The target was a TonB C-terminal domain-containing protein from Sphaerotilaceae.

Target sequence: MFERNKGAIYALYNRALREDPSLQGKVVLELKIAPAGDVVGVRIVSSELHASELEGKLLARVRQFDFGAKDVEQMVVSWPVDFLPS

Starting minibinder sequence: SPYEELEKRSEEITEKLLERLKKNGGILDLNDIKEIMKEVFPDISDEEAERYAKIIQEGPALVILAAMRYGAGTLHIEELPDGTPLFRFEPKQ

Predicted starting complex, target first:
Amino acid sequence: MFERNKGAIYALYNRALREDPSLQGKVVLELKIAPAGDVVGVRIVSSELHASELEGKLLARVRQFDFGAKDVEQMVVSWPVDFLPS
Amino acid sequence: SPYEELEKRSEEITEKLLERLKKNGGILDLNDIKEIMKEVFPDISDEEAERYAKIIQEGPALVILAAMRYGAGTLHIEELPDGTPLFRFEPKQ
């Protein structure tokens, strides 16, 4: 489920917070999802984080997402994620 | 758990999301999802339906699947100015 995938990226953020507690902001991700449901592309459209190491880790993790689709059309998803300390 | 109940019915939910996308011309909001939850789980309370709808909205894999079945294009996950979540499908040009 996408819920578990959101938890994975928030875990990366929480780890980065231990090194820099001031990290926060909105990141807009663009995902390209192949007909089989796998992510074949991801990029950061915009980011308020200004944290290249975390941003690199986010891209790598999102590339591993799999939506389990079959016999469907390729999809682009514009996904804003708002990182707030909690 | 809510997650287990949603997973058991995930195909039915995806098809209803697709039908609602077609009806709405590529738009879904939280109320649309809540109505679908009441259709899939007719015995749940209004509060439970809202809770289930928020799970679907926040981990939006089933909406993404429905959009992929709906057509080629871009799914925009947005917020209205009042903070209300919205899914908007933009067809491929």

All structures, and every judgment of whether an edit strengthened, weakened or preserved binding, came from computation rather than measurement.

Edited by A61D, the binder was predicted to hold the target more strongly. The alanine, in helix 4, had rested against target M1, F2 and F67. Aspartate kept the two phenylalanines and added a hydrogen bond to target N5, while binder E7 took up contact with M1. Giving the asparagine amide a polar partner probably accounted for the gain. This candidate became the baseline.

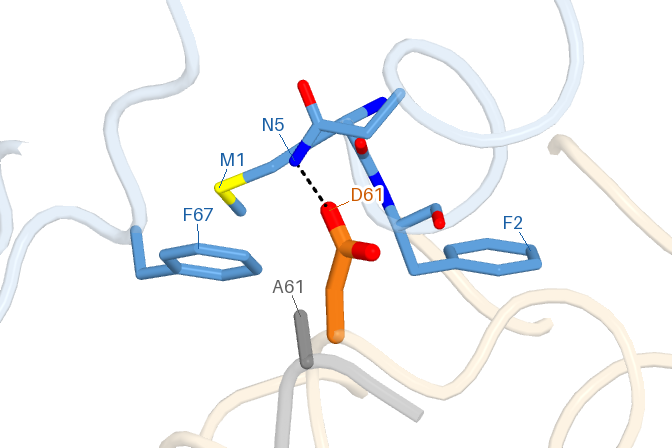
A61D near target M1, F2, N5 and F67, with the old side chain gray, the new one orange and target residues blue. Throughout, dashed lines are the polar contacts of just the one model drawn; the discussion ignores those that don't recur across predictions.

Next to the baseline, Y3E/D61P/H76Y/E79K bound far worse in the prediction. Binder Y3 had lain against target F2 and E3, and its replacement put one negative charge beside another. Proline at 61 kept F2 but lost F67 and the hydrogen bond to N5. Either loss could have outweighed the new contacts on strand 1, where Y76 met target S78 and K79 paired with target D82.

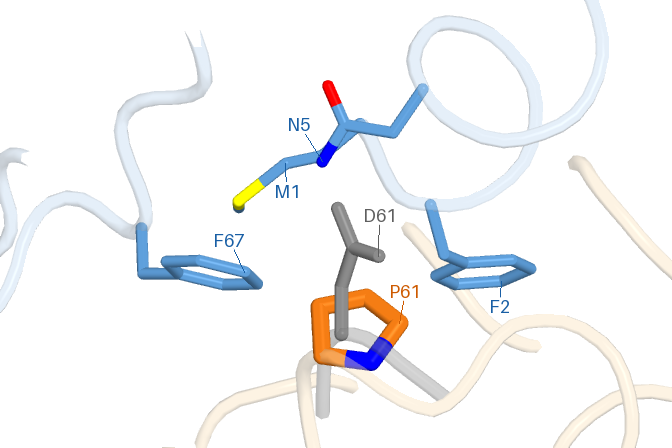
D61P with target M1, F2, N5 and F67.

Under D61P/L75E/F89M, predicted affinity fell sharply, and the binder could not be placed reliably. Proline again removed the partner for target N5. Binder L75 had paired its backbone with target V76 and S78, and binder F89 had covered target M75. A charge in that largely nonpolar region was a plausible liability, though the edits could not be separated.

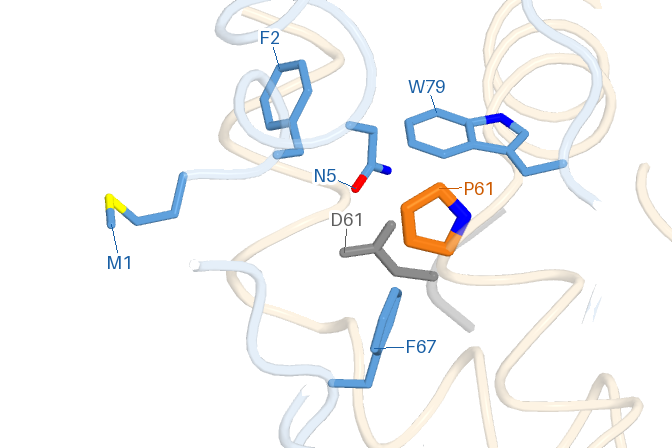
D61P with target M1, F2, N5, F67 and W79.

Against the target, G71Y was predicted to perform worse than the baseline. Like the glycine in this loop, tyrosine only grazed target E73 and M75, and binder M68 even gained a backbone hydrogen bond to E73. The contacts did not explain the decline; perhaps the loop needed glycine's conformational freedom.

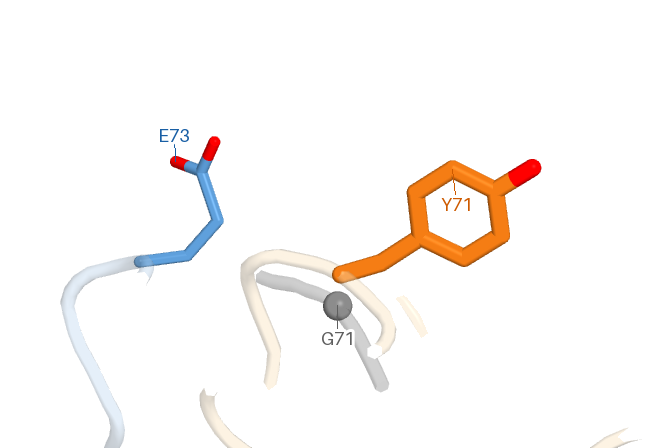
G71Y beside target E73.

L6I amounted to essentially no change in computed binding. Both side chains reached from helix 1 to target F2, suggesting that the ring was served equally well by either isomer. The baseline kept its leucine.

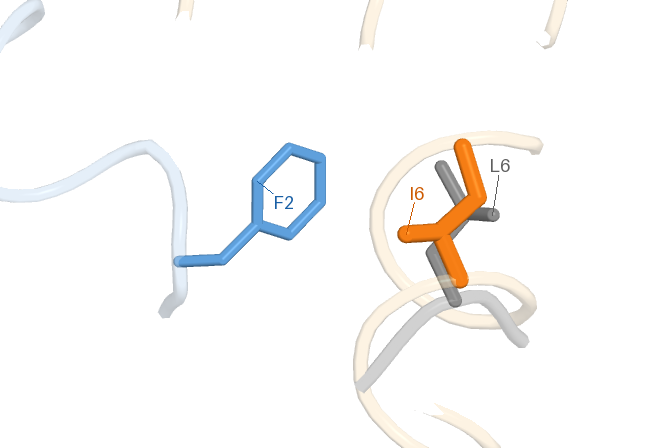
L6I beside target F2.

L6V/E7A/H76Y was predicted to leave a much poorer binder than the baseline. The shorter valine no longer held contact with target F2. Binder E7 had leaned on target M1 and hydrogen-bonded to its backbone, whereas alanine merely brushed F2. Y76 again met target S78, but helix 1 had loosened its grip on the target's first residues, a likely source of the loss.

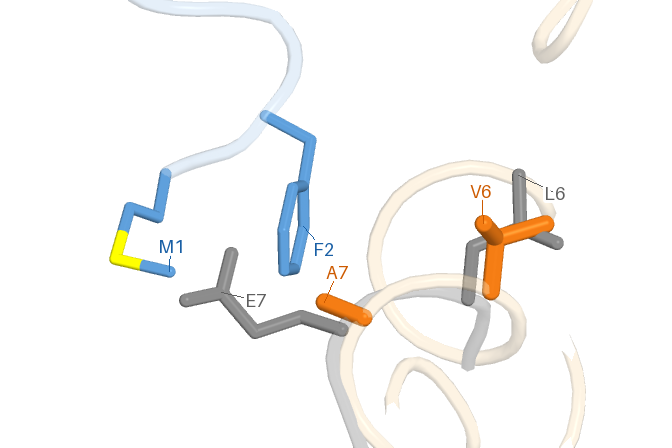
E7A and L6V with target M1 and F2.

With E7I/L62K/I77M/F89Y, the binder was expected to bind far less strongly. I7 lost target M1, and lysine at 62 gave up the leucine's contact with target F2. Binder L6 and I55 also left F2, and the salt bridge from binder E58 to target K6 broke. On strand 1, M77 kept target V77 and W79 but lost P80 and the backbone bond to S78. Y89 still covered target M75. The damage appeared to be spread over both the helices and the strand.

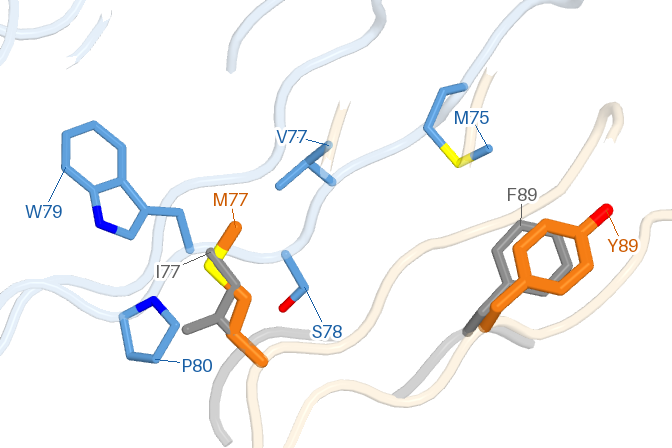
I77M and F89Y with target M75, V77, S78, W79 and P80.

Compared with the baseline, R69M bound far worse in the model, with no trustworthy arrangement of the complex. The arginine, in helix 4, had lain against target V72, a contact that methionine should have been able to make. That contact therefore did not explain so large an effect.

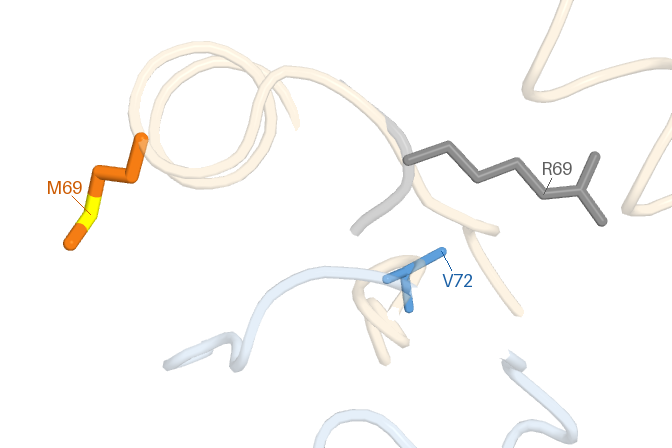
R69M laid onto the earlier design's pose, beside target V72.

Under S10E/E58M/A72G/I77V, computed affinity dropped steeply, and the binder's position was again uncertain. Binder S10 had only skimmed target M1, but E58 had formed the salt bridge to target K6, which methionine could not replace. The other edits trimmed side chains that had touched the target, A72 at E73 and I77 at V77, W79 and P80. Lost charge pairing and thinner packing may both have contributed.

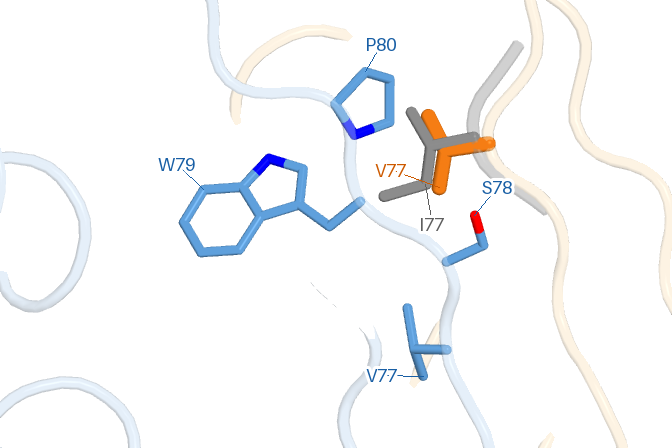
I77V with target V77, S78, W79 and P80.

E7L/G59Q/R69T/G73V performed about on par with the baseline in the prediction. Binder L7 traded target M1 for F2. Q59, in the loop before helix 4, reached target R4 and K6 and hydrogen-bonded to the backbone of N5. T69 nearly let go of target V72, so arginine was evidently dispensable in this setting, and V73 kept the backbone bond to target V76. Binder L75 gained contacts while Y3, I55 and A72 lost some. Gains and losses seemed to cancel, and the baseline stood.

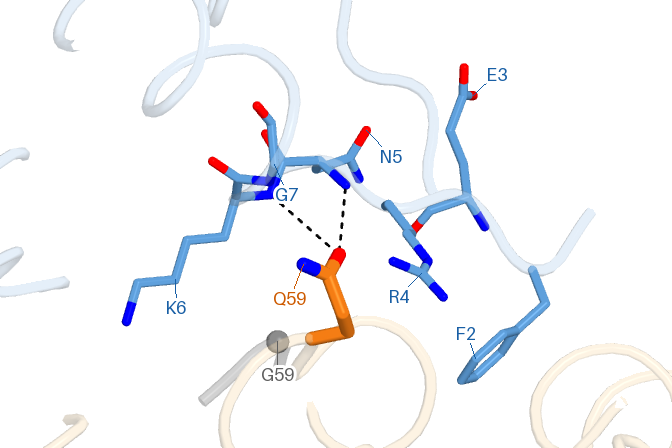
G59Q with target F2, E3, R4, N5, K6 and G7.

L6I/G59N/P85K came out as a large predicted improvement on the baseline. Binder I6 stayed on target F2, and K85 only grazed target D82. Where glycine had hardly reached the target, N59 settled against F2 and E3. Binder E7 added a hydrogen bond to the F2 backbone, despite nearing the like-charged E3, and E58 added a backbone hydrogen bond with target K6. Since L6I alone had been neutral, N59 was the likeliest contributor, although it was never tested singly. All three edits entered the baseline.

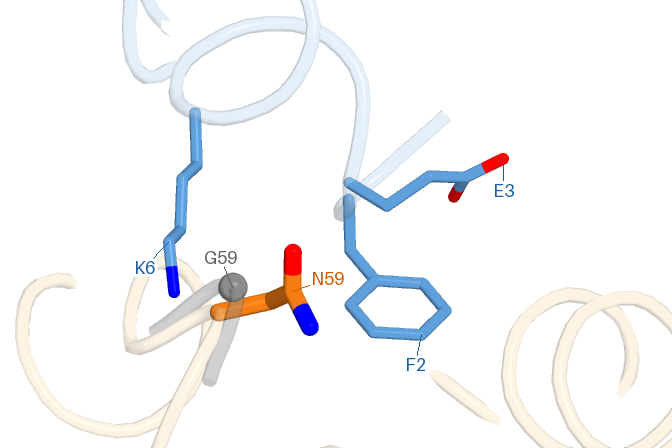
G59N with target F2, E3 and K6.

Against that baseline, L65F/A67D/F89W was predicted to give a much weaker binder, with no dependable binding geometry. Binder L65 had fitted against target F67 and A69, while binder A67 and F89 both touched target M75. Larger rings may have crowded these close-fitting sites, and aspartate would have been a poor neighbor for the nonpolar methionine.

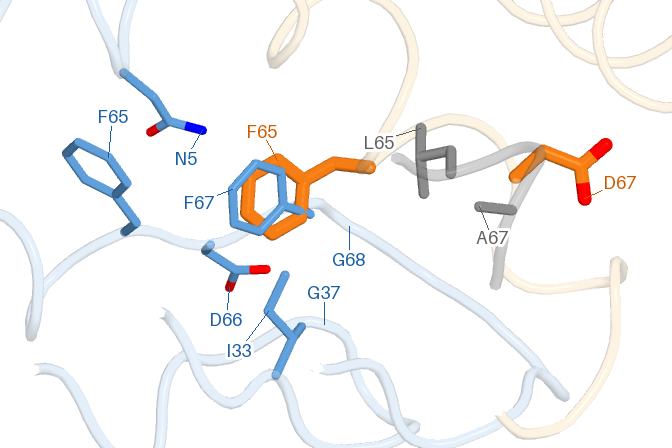
L65F and A67D laid onto the earlier design's pose, with target N5, I33, F65 and F67 among the residues drawn.

Edited by E58L/A72W/T74Q, the binder was expected to hold the target far less strongly. Leucine at 58 lost the salt bridge and hydrogen bond to target K6 and only brushed W79. Binder E7, I55 and N59 also lost contacts with target M1, F2 and E3, respectively. W72 extended from target E73 to Q74, and the new glutamine stayed on target V76 as threonine had. The loosening around the target's N-terminus seemed the most probable cause.

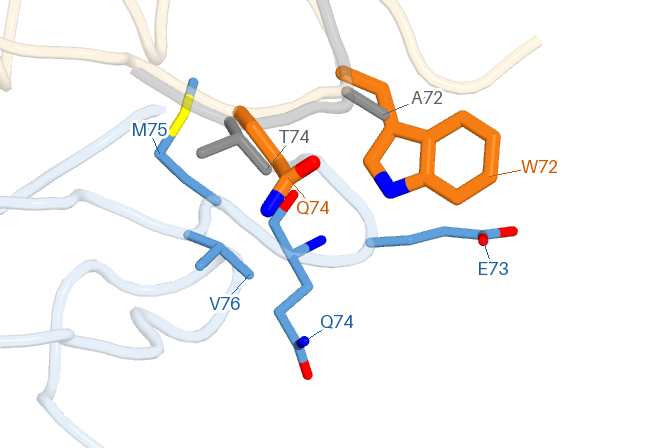
T74Q and A72W with target E73, Q74, M75 and V76.

Next to the baseline, G25N/K54R/A67S/F89Y bound better in the model. Binder positions 25 and 54 made no lasting target contact before or after. S67 and Y89 both stayed on target M75, each adding only a hydroxyl to the previous side chain, and binder G73 gained a backbone hydrogen bond to target Q74. Slightly longer strand pairing may have helped, but no single edit could be credited. This candidate became the baseline.

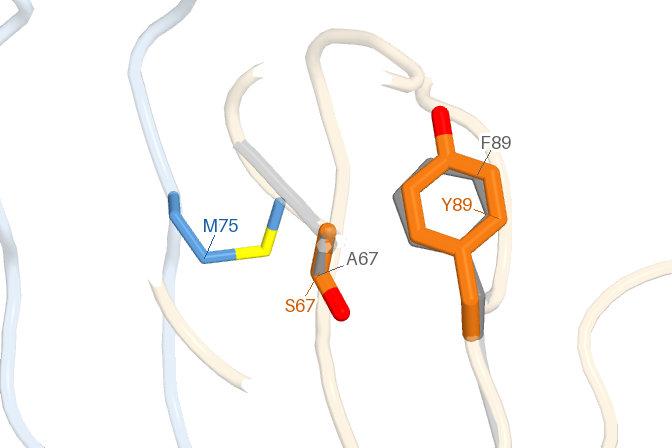
A67S and F89Y beside target M75.

Under L75I/I77Y/K85M, predicted affinity went down a long way, and no convincing complex emerged. Binder L75 and I77 had hydrogen-bonded to the target's edge strand while their side chains covered target M75, V77, W79 and P80. Binder K85 had scarcely touched P80. Changing the branching at 75 and adding a ring at 77 may have spoiled the fit between the strands.

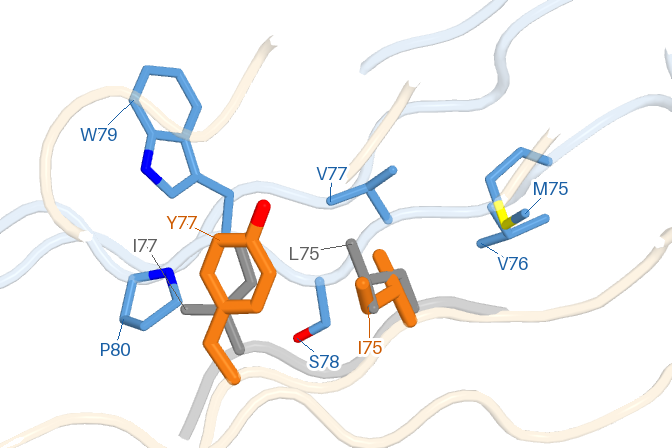
L75I and I77Y with target M75, V76, V77, S78, W79 and P80.

Against the target, L75Q was predicted to perform far worse than the baseline. Glutamine kept the backbone bonds to target V76 and S78 and the contact with V77, but lost M75. Farther away, binder E7 slipped off target M1 and N59 off E3, though I56 reached F2. Backbone pairing alone was apparently insufficient, and a polar amide seemed a poor substitute for leucine between these nonpolar residues.

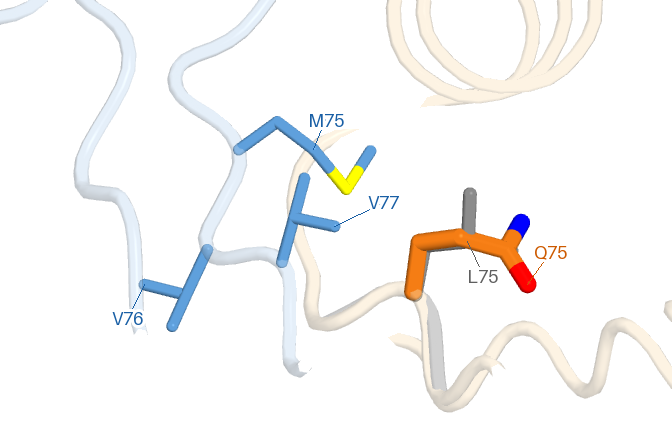
L75Q with target M75, V76 and V77.

The best design overall carried L6I/G25N/K54R/G59N/D61 in its sequence together with A67S/P85K/F89Y, the aspartate coming from A61D. It was predicted to bind far better than the starting design, with a confidently modelled interface.

Final sequence: SPYEEIEKRSEEITEKLLERLKKNNGILDLNDIKEIMKEVFPDISDEEAERYARIIQENPDLVILASMRYGAGTLHIEELPDGTKLFRYEPKQ

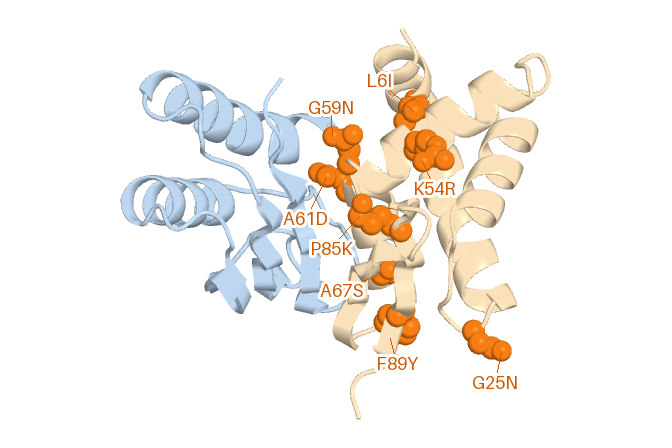
The final complex, with the target pale blue, the binder pale orange and side chains that differ from the start as orange spheres.

The predictions favored a binder that held the target's N-terminal segment and its edge strand together. At the N-terminus, they favored surrounding target F2 with binder Y3, I55, L62 and a leucine or isoleucine at 6, then adding polar partners: D61 for target N5, E58 for target K6 and, with less certainty, N59 against F2 and E3. Binder E7 bonded to the target backbone there, although one candidate replaced it without net loss.

Along target residues 74 to 80, the predictions favored backbone pairing through binder positions 73, 75 and 77, with leucine at 75 and isoleucine at 77 covering the nonpolar side chains. Between the two regions, binder I64, L65 and M68 supplied aliphatic packing against target I33, F67, A69, V72, M75 and V77. Target M75 was also well served by a small residue at binder 67 and phenylalanine or tyrosine at 89.

The clearest things to avoid, each predicted to be harmful alone, were glutamine at binder 75, methionine at 69 and tyrosine at 71. Evidence from combined edits also argued against proline at 61, removing the acid at 58, shortening residue 6, placing charges at 62, 67 or 75, and enlarging the side chains at 65 or 77.